# Fitting a nanobody to a putative Se/S carrier domain

A surface that mixes exposed nonpolar side chains, open backbone and scattered charges poses a chemical dilemma: covering its greasy parts can also strip water from its polar groups. A nanobody faced such a site, formed by strands, loops and a helix, on a putative Se/S carrier protein-like domain-containing protein from Oscillospiraceae.

Target: MGKSYLIIAKNTGQMMLVDKIMRDNGIKTEIVPAPPRPGMACTKAVKISDSGLSLGKQLLSEKKVEVNSIVADEALVLGAFINSKLN

Starting nanobody: DVQLQESGGGSVQAGGSLTLSCTASGLNVDNLFMGWYRQAPGKERELIATITPFGSAYYKDSVQGRFIITRDNTGDNTKSTVTLQMNRLKPEDTAVYYCNTYDVDTKEETWGQGTRVTVSS

Predicted starting complex, target first:
Amino acid sequence: MGKSYLIIAKNTGQMMLVDKIMRDNGIKTEIVPAPPRPGMACTKAVKISDSGLSLGKQLLSEKKVEVNSIVADEALVLGAFINSKLN
Amino acid sequence: DVQLQESGGGSVQAGGSLTLSCTASGLNVDNLFMGWYRQAPGKERELIATITPFGSAYYKDSVQGRFIITRDNTGDNTKSTVTLQMNRLKPEDTAVYYCNTYDVDTKEETWGQGTRVTVSS
């Protein structure tokens, strides 16, 4: 199955705005716990699939919404990476 | 492209401590696993510690409990610094230590030039 991405907003209001922008433009979203970041007030992130990533980034740019980060879901866990490195 | 700046290393007596540091610069360092491999004379390069952008860490069994990897992702997501605190060093920890980044999207790796660590009896 395709990769997922987490859009990490600077605050809850921005997170809700991101969610609305994605949904209004046909991108399915899921609200999930955000990974911990120092100084961040928002505990939730907007999860989208790989298929929505390019359009999602374009929409955020056009609307001048500068989020904290957009990260691949694979960046959260080491399991597969470590398995690939064992001899 | 990811650029790496390594620092630290040197010589210590067994039981001593050293700190290695590595700063990665790039377009999105929040997609990078960062860590260290080491290569002792006559041996293959081995992964000893790595850490996700969000603080989950792996340690090779031989360094677990003695080495501590931490990561600082302050500011925008164009720079990240990892630190390896190496405690209770043993002669068998003598090696060249290489900072490494792995981009989980592109699968590209970037390697540092290496930092020599010597632990004498």

Numbering runs sequentially along each chain, without an antibody scheme. All structures were modelled, and each effect was computed by comparing predicted interfaces rather than measured. Every round edited the parent sequence, the best design up to that point.

## Round 1: Leu58, Thr104 and Tyr105

Leucine went in place of Tyr58 in CDR2, with threonine in place of Val104 and tyrosine in place of Asp105 in CDR3. Tyr58 had touched the target's Ile82, and Val104 its Glu74 and Ala75. Asp105 had formed a salt bridge with its Lys3 and a hydrogen bond with its Tyr5.

The combination was predicted to be deleterious. No reliable pose emerged, and no single edit could be blamed.

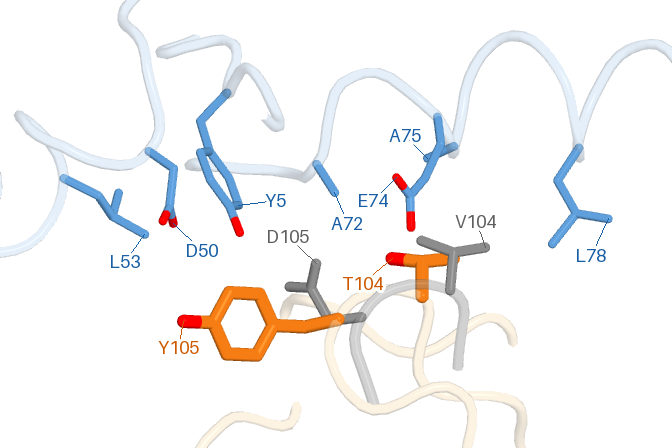
Tyrosine in place of Asp105 and threonine in place of Val104 near the target's Tyr5, Glu74 and Ala75, with old side chains gray, new ones orange and target residues blue. The close-ups each come from a single predicted structure, whose polar contacts are dashed; the discussion ignores those that don't recur across predictions.

## Round 2: Ile50

Isoleucine was tried in place of Thr50, a CDR2 residue resting on the target's helical Leu78 and Phe81. The prediction was neutral. In a shifted pose, Ile50 met the target's Ile82, while the binder's Phe33 traded Phe81 for Gly79 and Ile82. Gains and losses apparently cancelled, and the parent sequence stayed.

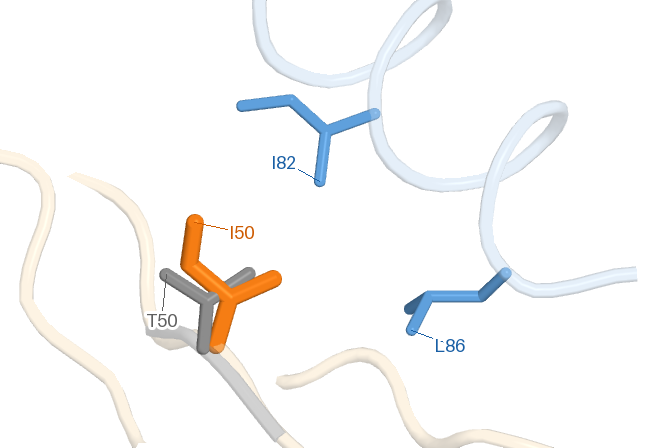
Isoleucine in place of Thr50 beside the target's Ile82 and Leu86, with the old binder laid onto the new pose.

## Round 3: Ser105

Serine went in place of Asp105, the partner of the target's Lys3 and Tyr5. This was predicted to be strongly deleterious, and the pose became uncertain. Serine may have been too small to offer anything in exchange for aspartate's contacts.

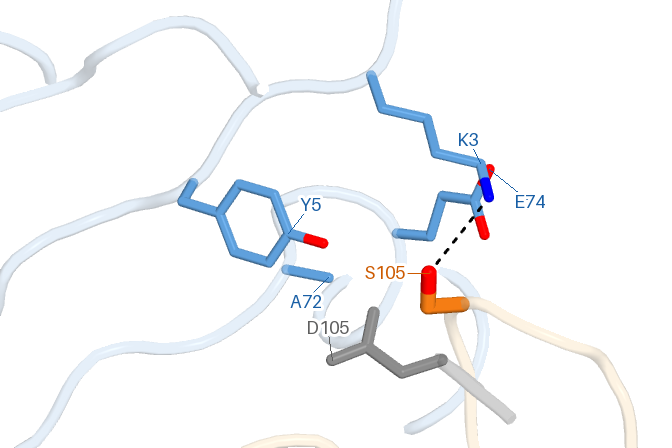
Serine in place of Asp105 near the target's Lys3 and Tyr5.

## Round 4: Thr57

Threonine was put in place of Ala57 in CDR2, which had only grazed the target's Leu78. A deleterious effect was predicted, with no dependable pose. Such a faint original contact did not explain the result.

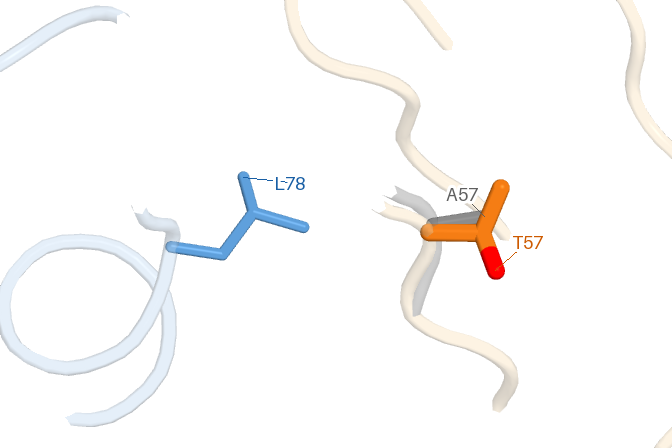
Threonine in place of Ala57 near the target's Leu78, with the variant laid onto the earlier pose.

## Round 5: Leu34, Tyr55 and Glu56

Leucine went in place of Met34 in CDR1, with tyrosine in place of Gly55 and glutamate in place of Ser56 in CDR2. Only Ser56 had reached the target, brushing Leu76 and Leu78.

Together the edits were predicted to be beneficial, and all entered the parent sequence. Tyr55 lay against the target's Arg37 and Pro38, Glu56 touched its Pro35, and Leu34 made no lasting contact. The pose shifted, moving the binder's Phe33 onto Gly79 and Ile82 and breaking the salt bridge from its Asp30 to Arg37. Covering the proline-rich loop plausibly helped, since aromatic rings suit proline and arginine, but no edit was isolated.

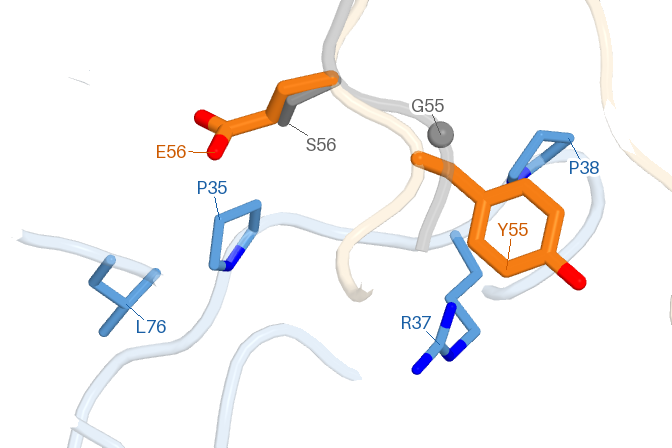
Tyrosine in place of Gly55 and glutamate in place of Ser56 by the target's Pro35, Arg37 and Pro38, with the old binder laid onto the new pose.

## Round 6: Trp105

Tryptophan was tried in place of Asp105, which now lay against the target's Tyr5 besides keeping both polar contacts. The edit was predicted to be strongly deleterious. No trustworthy pose remained, perhaps because the rigid double ring was too bulky.

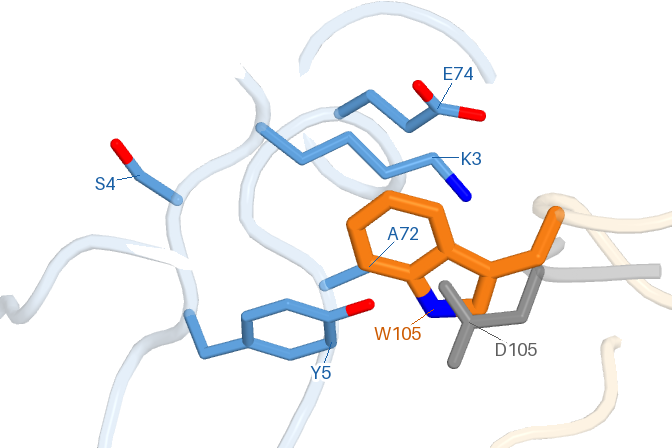
Tryptophan in place of Asp105 near the target's Lys3 and Tyr5, with the variant laid onto the earlier pose.

## Round 7: Leu105

Leucine was tried in place of Asp105, still paired with the target's Lys3 and Tyr5. It was predicted to be beneficial and joined the parent sequence.

Leu105 rested against Tyr5, and the binder's Asn31 gained a hydrogen bond to the target's Ile70 backbone and contact with Val71. The salt bridge was thus dispensable. Leucine branches at the same carbon as aspartate, so size and shape probably mattered more than charge.

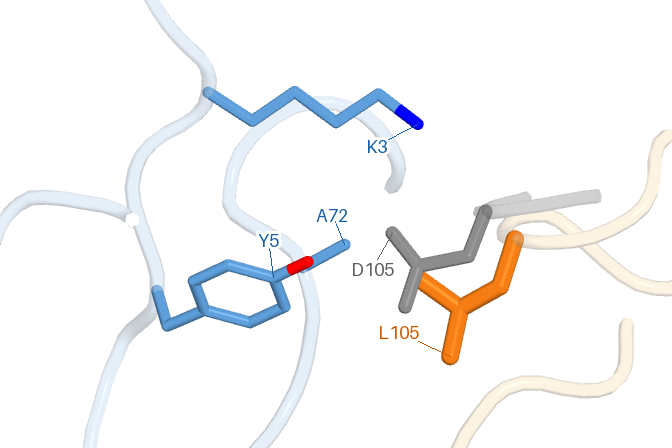
Leucine in place of Asp105 beside the target's Lys3, Tyr5 and Ala72.

## Round 8: Val31, His58 and Ile102

Valine went in place of Asn31, histidine in place of Tyr58 and isoleucine in place of Tyr102. Asn31 in CDR1 had touched the target's Val71 and hydrogen-bonded to the backbone of Ile70 and Ala72. Tyr58 had covered its Gly79 and Asn83, and Tyr102 in CDR3 its Leu78.

The prediction was strongly deleterious, without a credible pose. With three contact points altered, the cause remained open.

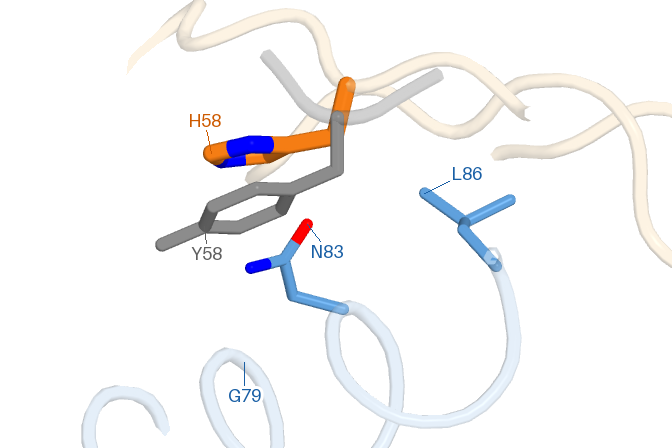
Histidine in place of Tyr58 near the target's Gly79, Asn83 and Leu86.

## Round 9: Leu104

Leucine was put in place of Val104, which sat on the target's Glu74 and Ala75. This was predicted to be deleterious. Leu104 kept both contacts and added Ala72, so lost contacts could not explain the outcome; compact valine may simply have fitted better.

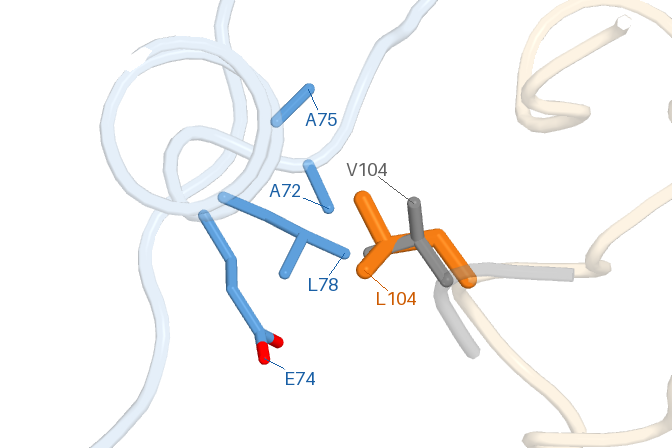
Leucine in place of Val104 against the target's Ala72, Glu74 and Ala75.

## Round 10: Phe30, Ala53 and Ile55

Phenylalanine went in place of Asp30, alanine in place of Pro53 and isoleucine in place of Tyr55. Asp30 had touched the target's Ser69, and Tyr55 its Arg37 and Pro38. Pro53 had rested on Val71 and Ala75, its backbone hydrogen-bonded to Arg37.

The set was predicted to be deleterious. In a shifted pose, Phe30 reached the target's Ile8, Pro35, Arg37 and Val71, Ala53's backbone bonded to Glu74, and Ile55 met Pro36. The binder's Asn31 lost its bond to Ile70, and Phe33 left Ala75 and Gly79. The new packing seemingly failed to repay these losses.

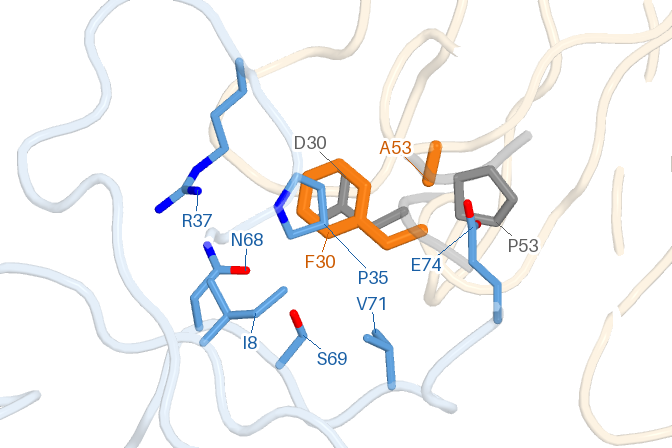
Phenylalanine in place of Asp30 and alanine in place of Pro53 near the target's Ile8, Arg37, Val71 and Glu74, with the old binder laid onto the new pose.

## Round 11: Asp28

Aspartate was tried in place of Asn28, a CDR1 residue by then without a stable target contact. The edit was predicted to be neutral and was not kept. Asp28 also stayed clear, which probably explained the indifference, although the binder's Val104 lost touch with the target's Ala75.

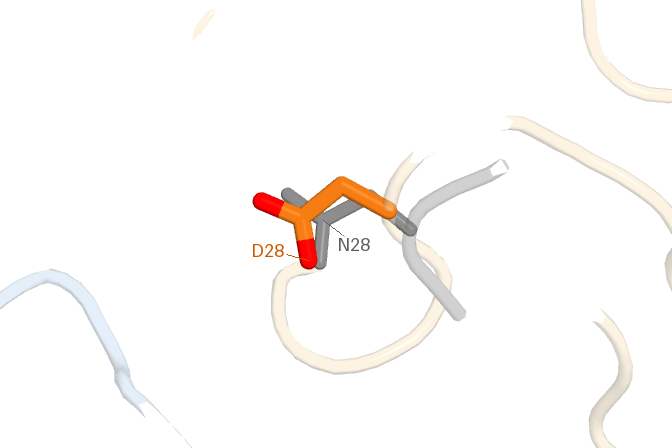
Aspartate in place of Asn28, with no target residue close enough to draw.

## Round 12: Phe58

Phenylalanine went in place of Tyr58, whose ring covered the target's Gly79 and Asn83. A beneficial effect was predicted, and the parent sequence took up the edit. The contacts were unchanged and offered no explanation. Possibly the hydroxyl had been partly shielded from water without finding a good partner.

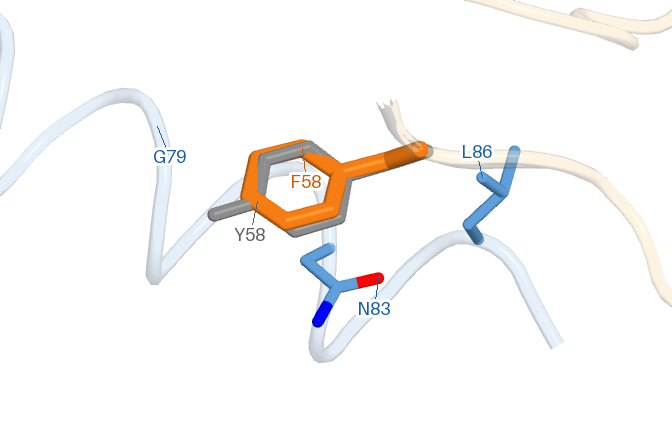
Phenylalanine in place of Tyr58 beside the target's Gly79, Asn83 and Leu86.

## Round 13: Trp55, Tyr58 and Phe102

Tryptophan went in place of Tyr55, tyrosine in place of Phe58 and phenylalanine in place of Tyr102. The old residues had touched, respectively, the target's Arg37 and Pro38, Gly79 and Asn83, and Leu78.

These edits were predicted to be strongly deleterious. Trp55 and Tyr58 kept the same partners, while Phe102 only skimmed Leu78. Restoring the hydroxyl at 58 likely contributed, but the contacts, which included a regained salt bridge from the binder's Asp30 to Arg37, did not explain so large a drop.

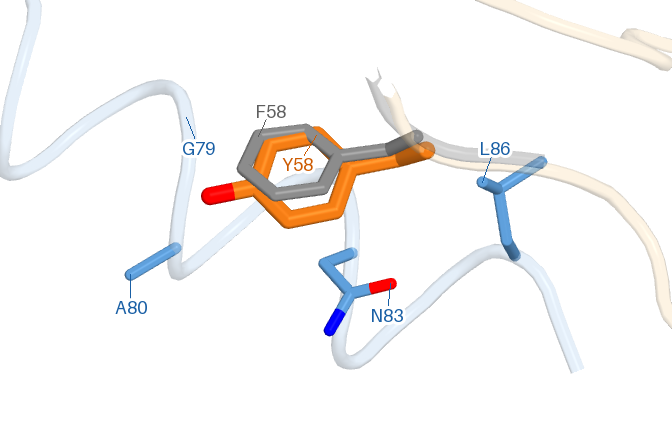
Tyrosine in place of Phe58 near the target's Gly79, Ala80 and Asn83.

## Round 14: Lys108

Lysine was put in place of Glu108, a CDR3 residue with no lasting target contact. The charge reversal was predicted to be neutral, leaving the parent sequence unchanged. Lys108 found no partner either, so its charge presumably mattered little.

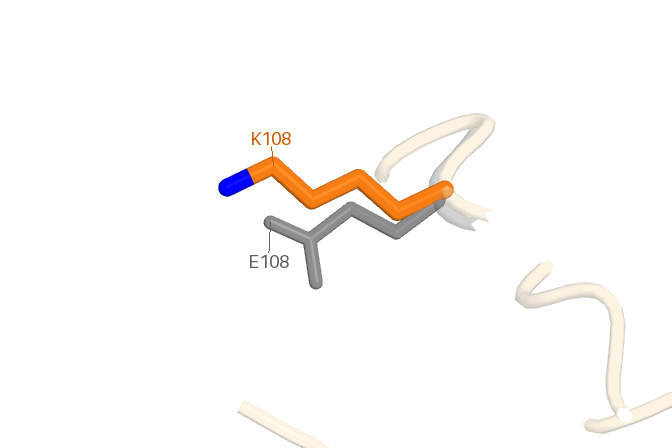
Lysine in place of Glu108, with no target residue near enough to draw.

## Round 15: Trp33

Tryptophan went in place of Phe33 in CDR1, which lay across the target's Ala75, Leu78, Gly79 and Ile82. A strongly deleterious effect was predicted, and no reliable pose was found. Small alanine and glycine residues let a ring approach a helix closely, and this hollow may have been too tight for tryptophan.

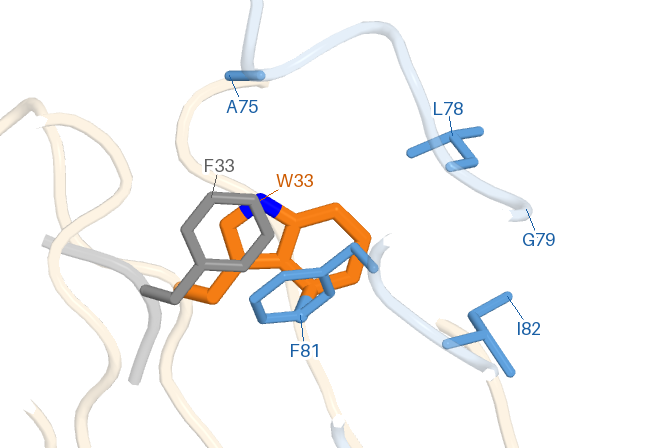
Tryptophan in place of Phe33 near the target's Ala75, Leu78, Gly79 and Ile82.

## Round 16: Ser50, Lys55 and Met58

Serine went in place of Thr50, lysine in place of Tyr55 and methionine in place of Phe58. Thr50 had grazed the target's Ile82, Tyr55 had covered its Arg37 and Pro38, and Phe58 its Gly79 and Asn83.

The trio was predicted to be strongly deleterious. Ser50 still grazed Ile82, Lys55 merely brushed Asn68, and Met58 met Ile82, Asn83 and Leu86. The binder also lost hydrogen bonds from Asn31 to Ile70 and from Pro53 to Arg37. Losing two rings and bringing positive charge near Arg37 could both have contributed.

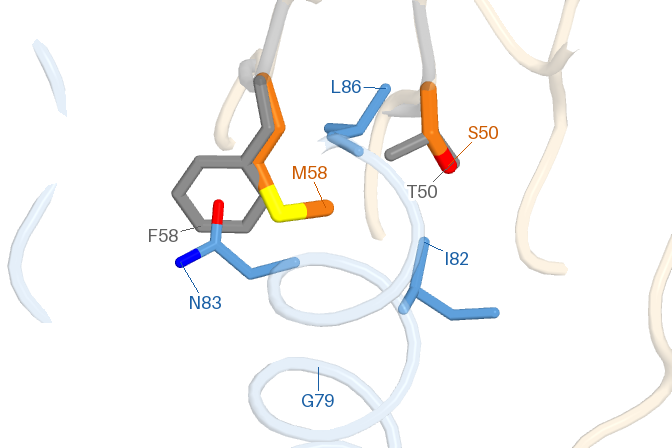
Methionine in place of Phe58 and serine in place of Thr50 near the target's Ile82, Asn83 and Leu86, with the old binder laid onto the new pose.

## Round 17: Asp28, Met34 and Tyr58

Aspartate went in place of Asn28, methionine in place of Leu34 and tyrosine in place of Phe58. Only Phe58 had held steady target contacts, with Gly79 and Asn83.

The prediction was deleterious. Asp28 and Met34 stayed clear, Tyr58 kept only Asn83, and the binder's Lys60 stopped packing against the target's Leu86. Given round 12, the hydroxyl was the likeliest cause, though Met34 was never tested alone.

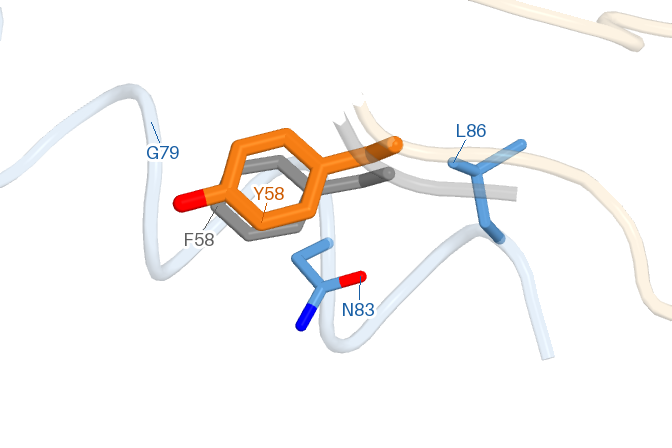
Tyrosine in place of Phe58 beside the target's Gly79, Asn83 and Leu86.

## Round 18: Val31

Valine alone went in place of Asn31, which touched the target's Val71 and bonded to the backbone of Ile70 and Ala72. This was predicted to be strongly deleterious, with no dependable pose. Valine's side chain cannot hydrogen-bond, so the strand probably lost its polar partner. This edit could by itself have accounted for round 8.

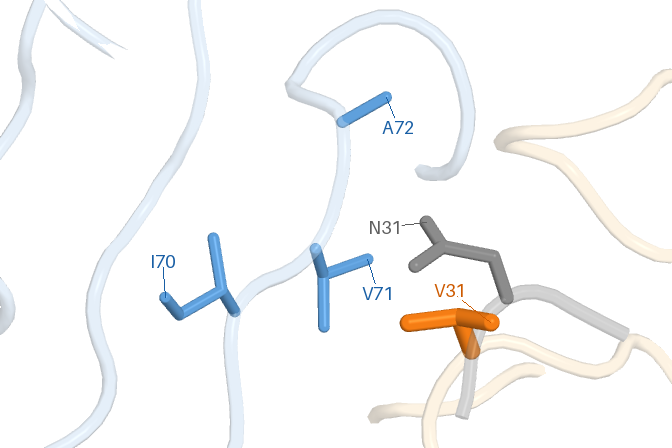
Valine in place of Asn31 near the target's Ile70, Val71 and Ala72.

## What the target wanted from a binder

The best design came from round 12 and carried Leu34, Tyr55, Glu56, Phe58 and Leu105. Its interface was confidently modelled and predicted to be far better than the starting one.

Final nanobody: DVQLQESGGGSVQAGGSLTLSCTASGLNVDNLFLGWYRQAPGKERELIATITPFYEAFYKDSVQGRFIITRDNTGDNTKSTVTLQMNRLKPEDTAVYYCNTYDVLTKEETWGQGTRVTVSS

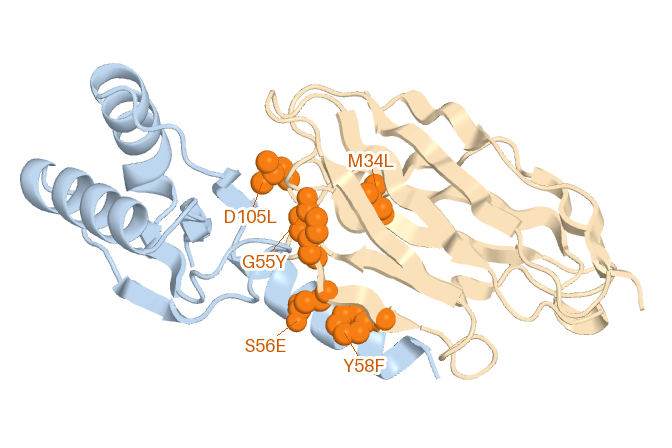
The whole final complex, with the target pale blue, the binder pale orange and side chains differing from the start as orange spheres.

The predictions favored a hydrogen-bonding asparagine at binder position 31 against the target's strand backbone. Along the helix, they favored phenylalanine at 33 and 58 and compact valine at 104. Against the target's Tyr5, they preferred a medium-sized nonpolar leucine at 105 to a salt bridge with Lys3.

The binder's Pro53, Tyr55 and Glu56 engaged the proline-rich loop, though each was only tested in combination. Its Phe54, never edited, covered the target's Leu6, Ile8, Pro35, Val71, Ala75 and Leu76. Binder residues 59 to 61 hydrogen-bonded to the target's Leu86 and Asn87, and Lys107 paired with its Glu74.

Single edits at 28, 50 and 108 made little predicted difference. The predictions argued against valine at 31, extra bulk at 33, 57 or 104, a ring hydroxyl at 58, and either tiny serine or bulky tryptophan at 105.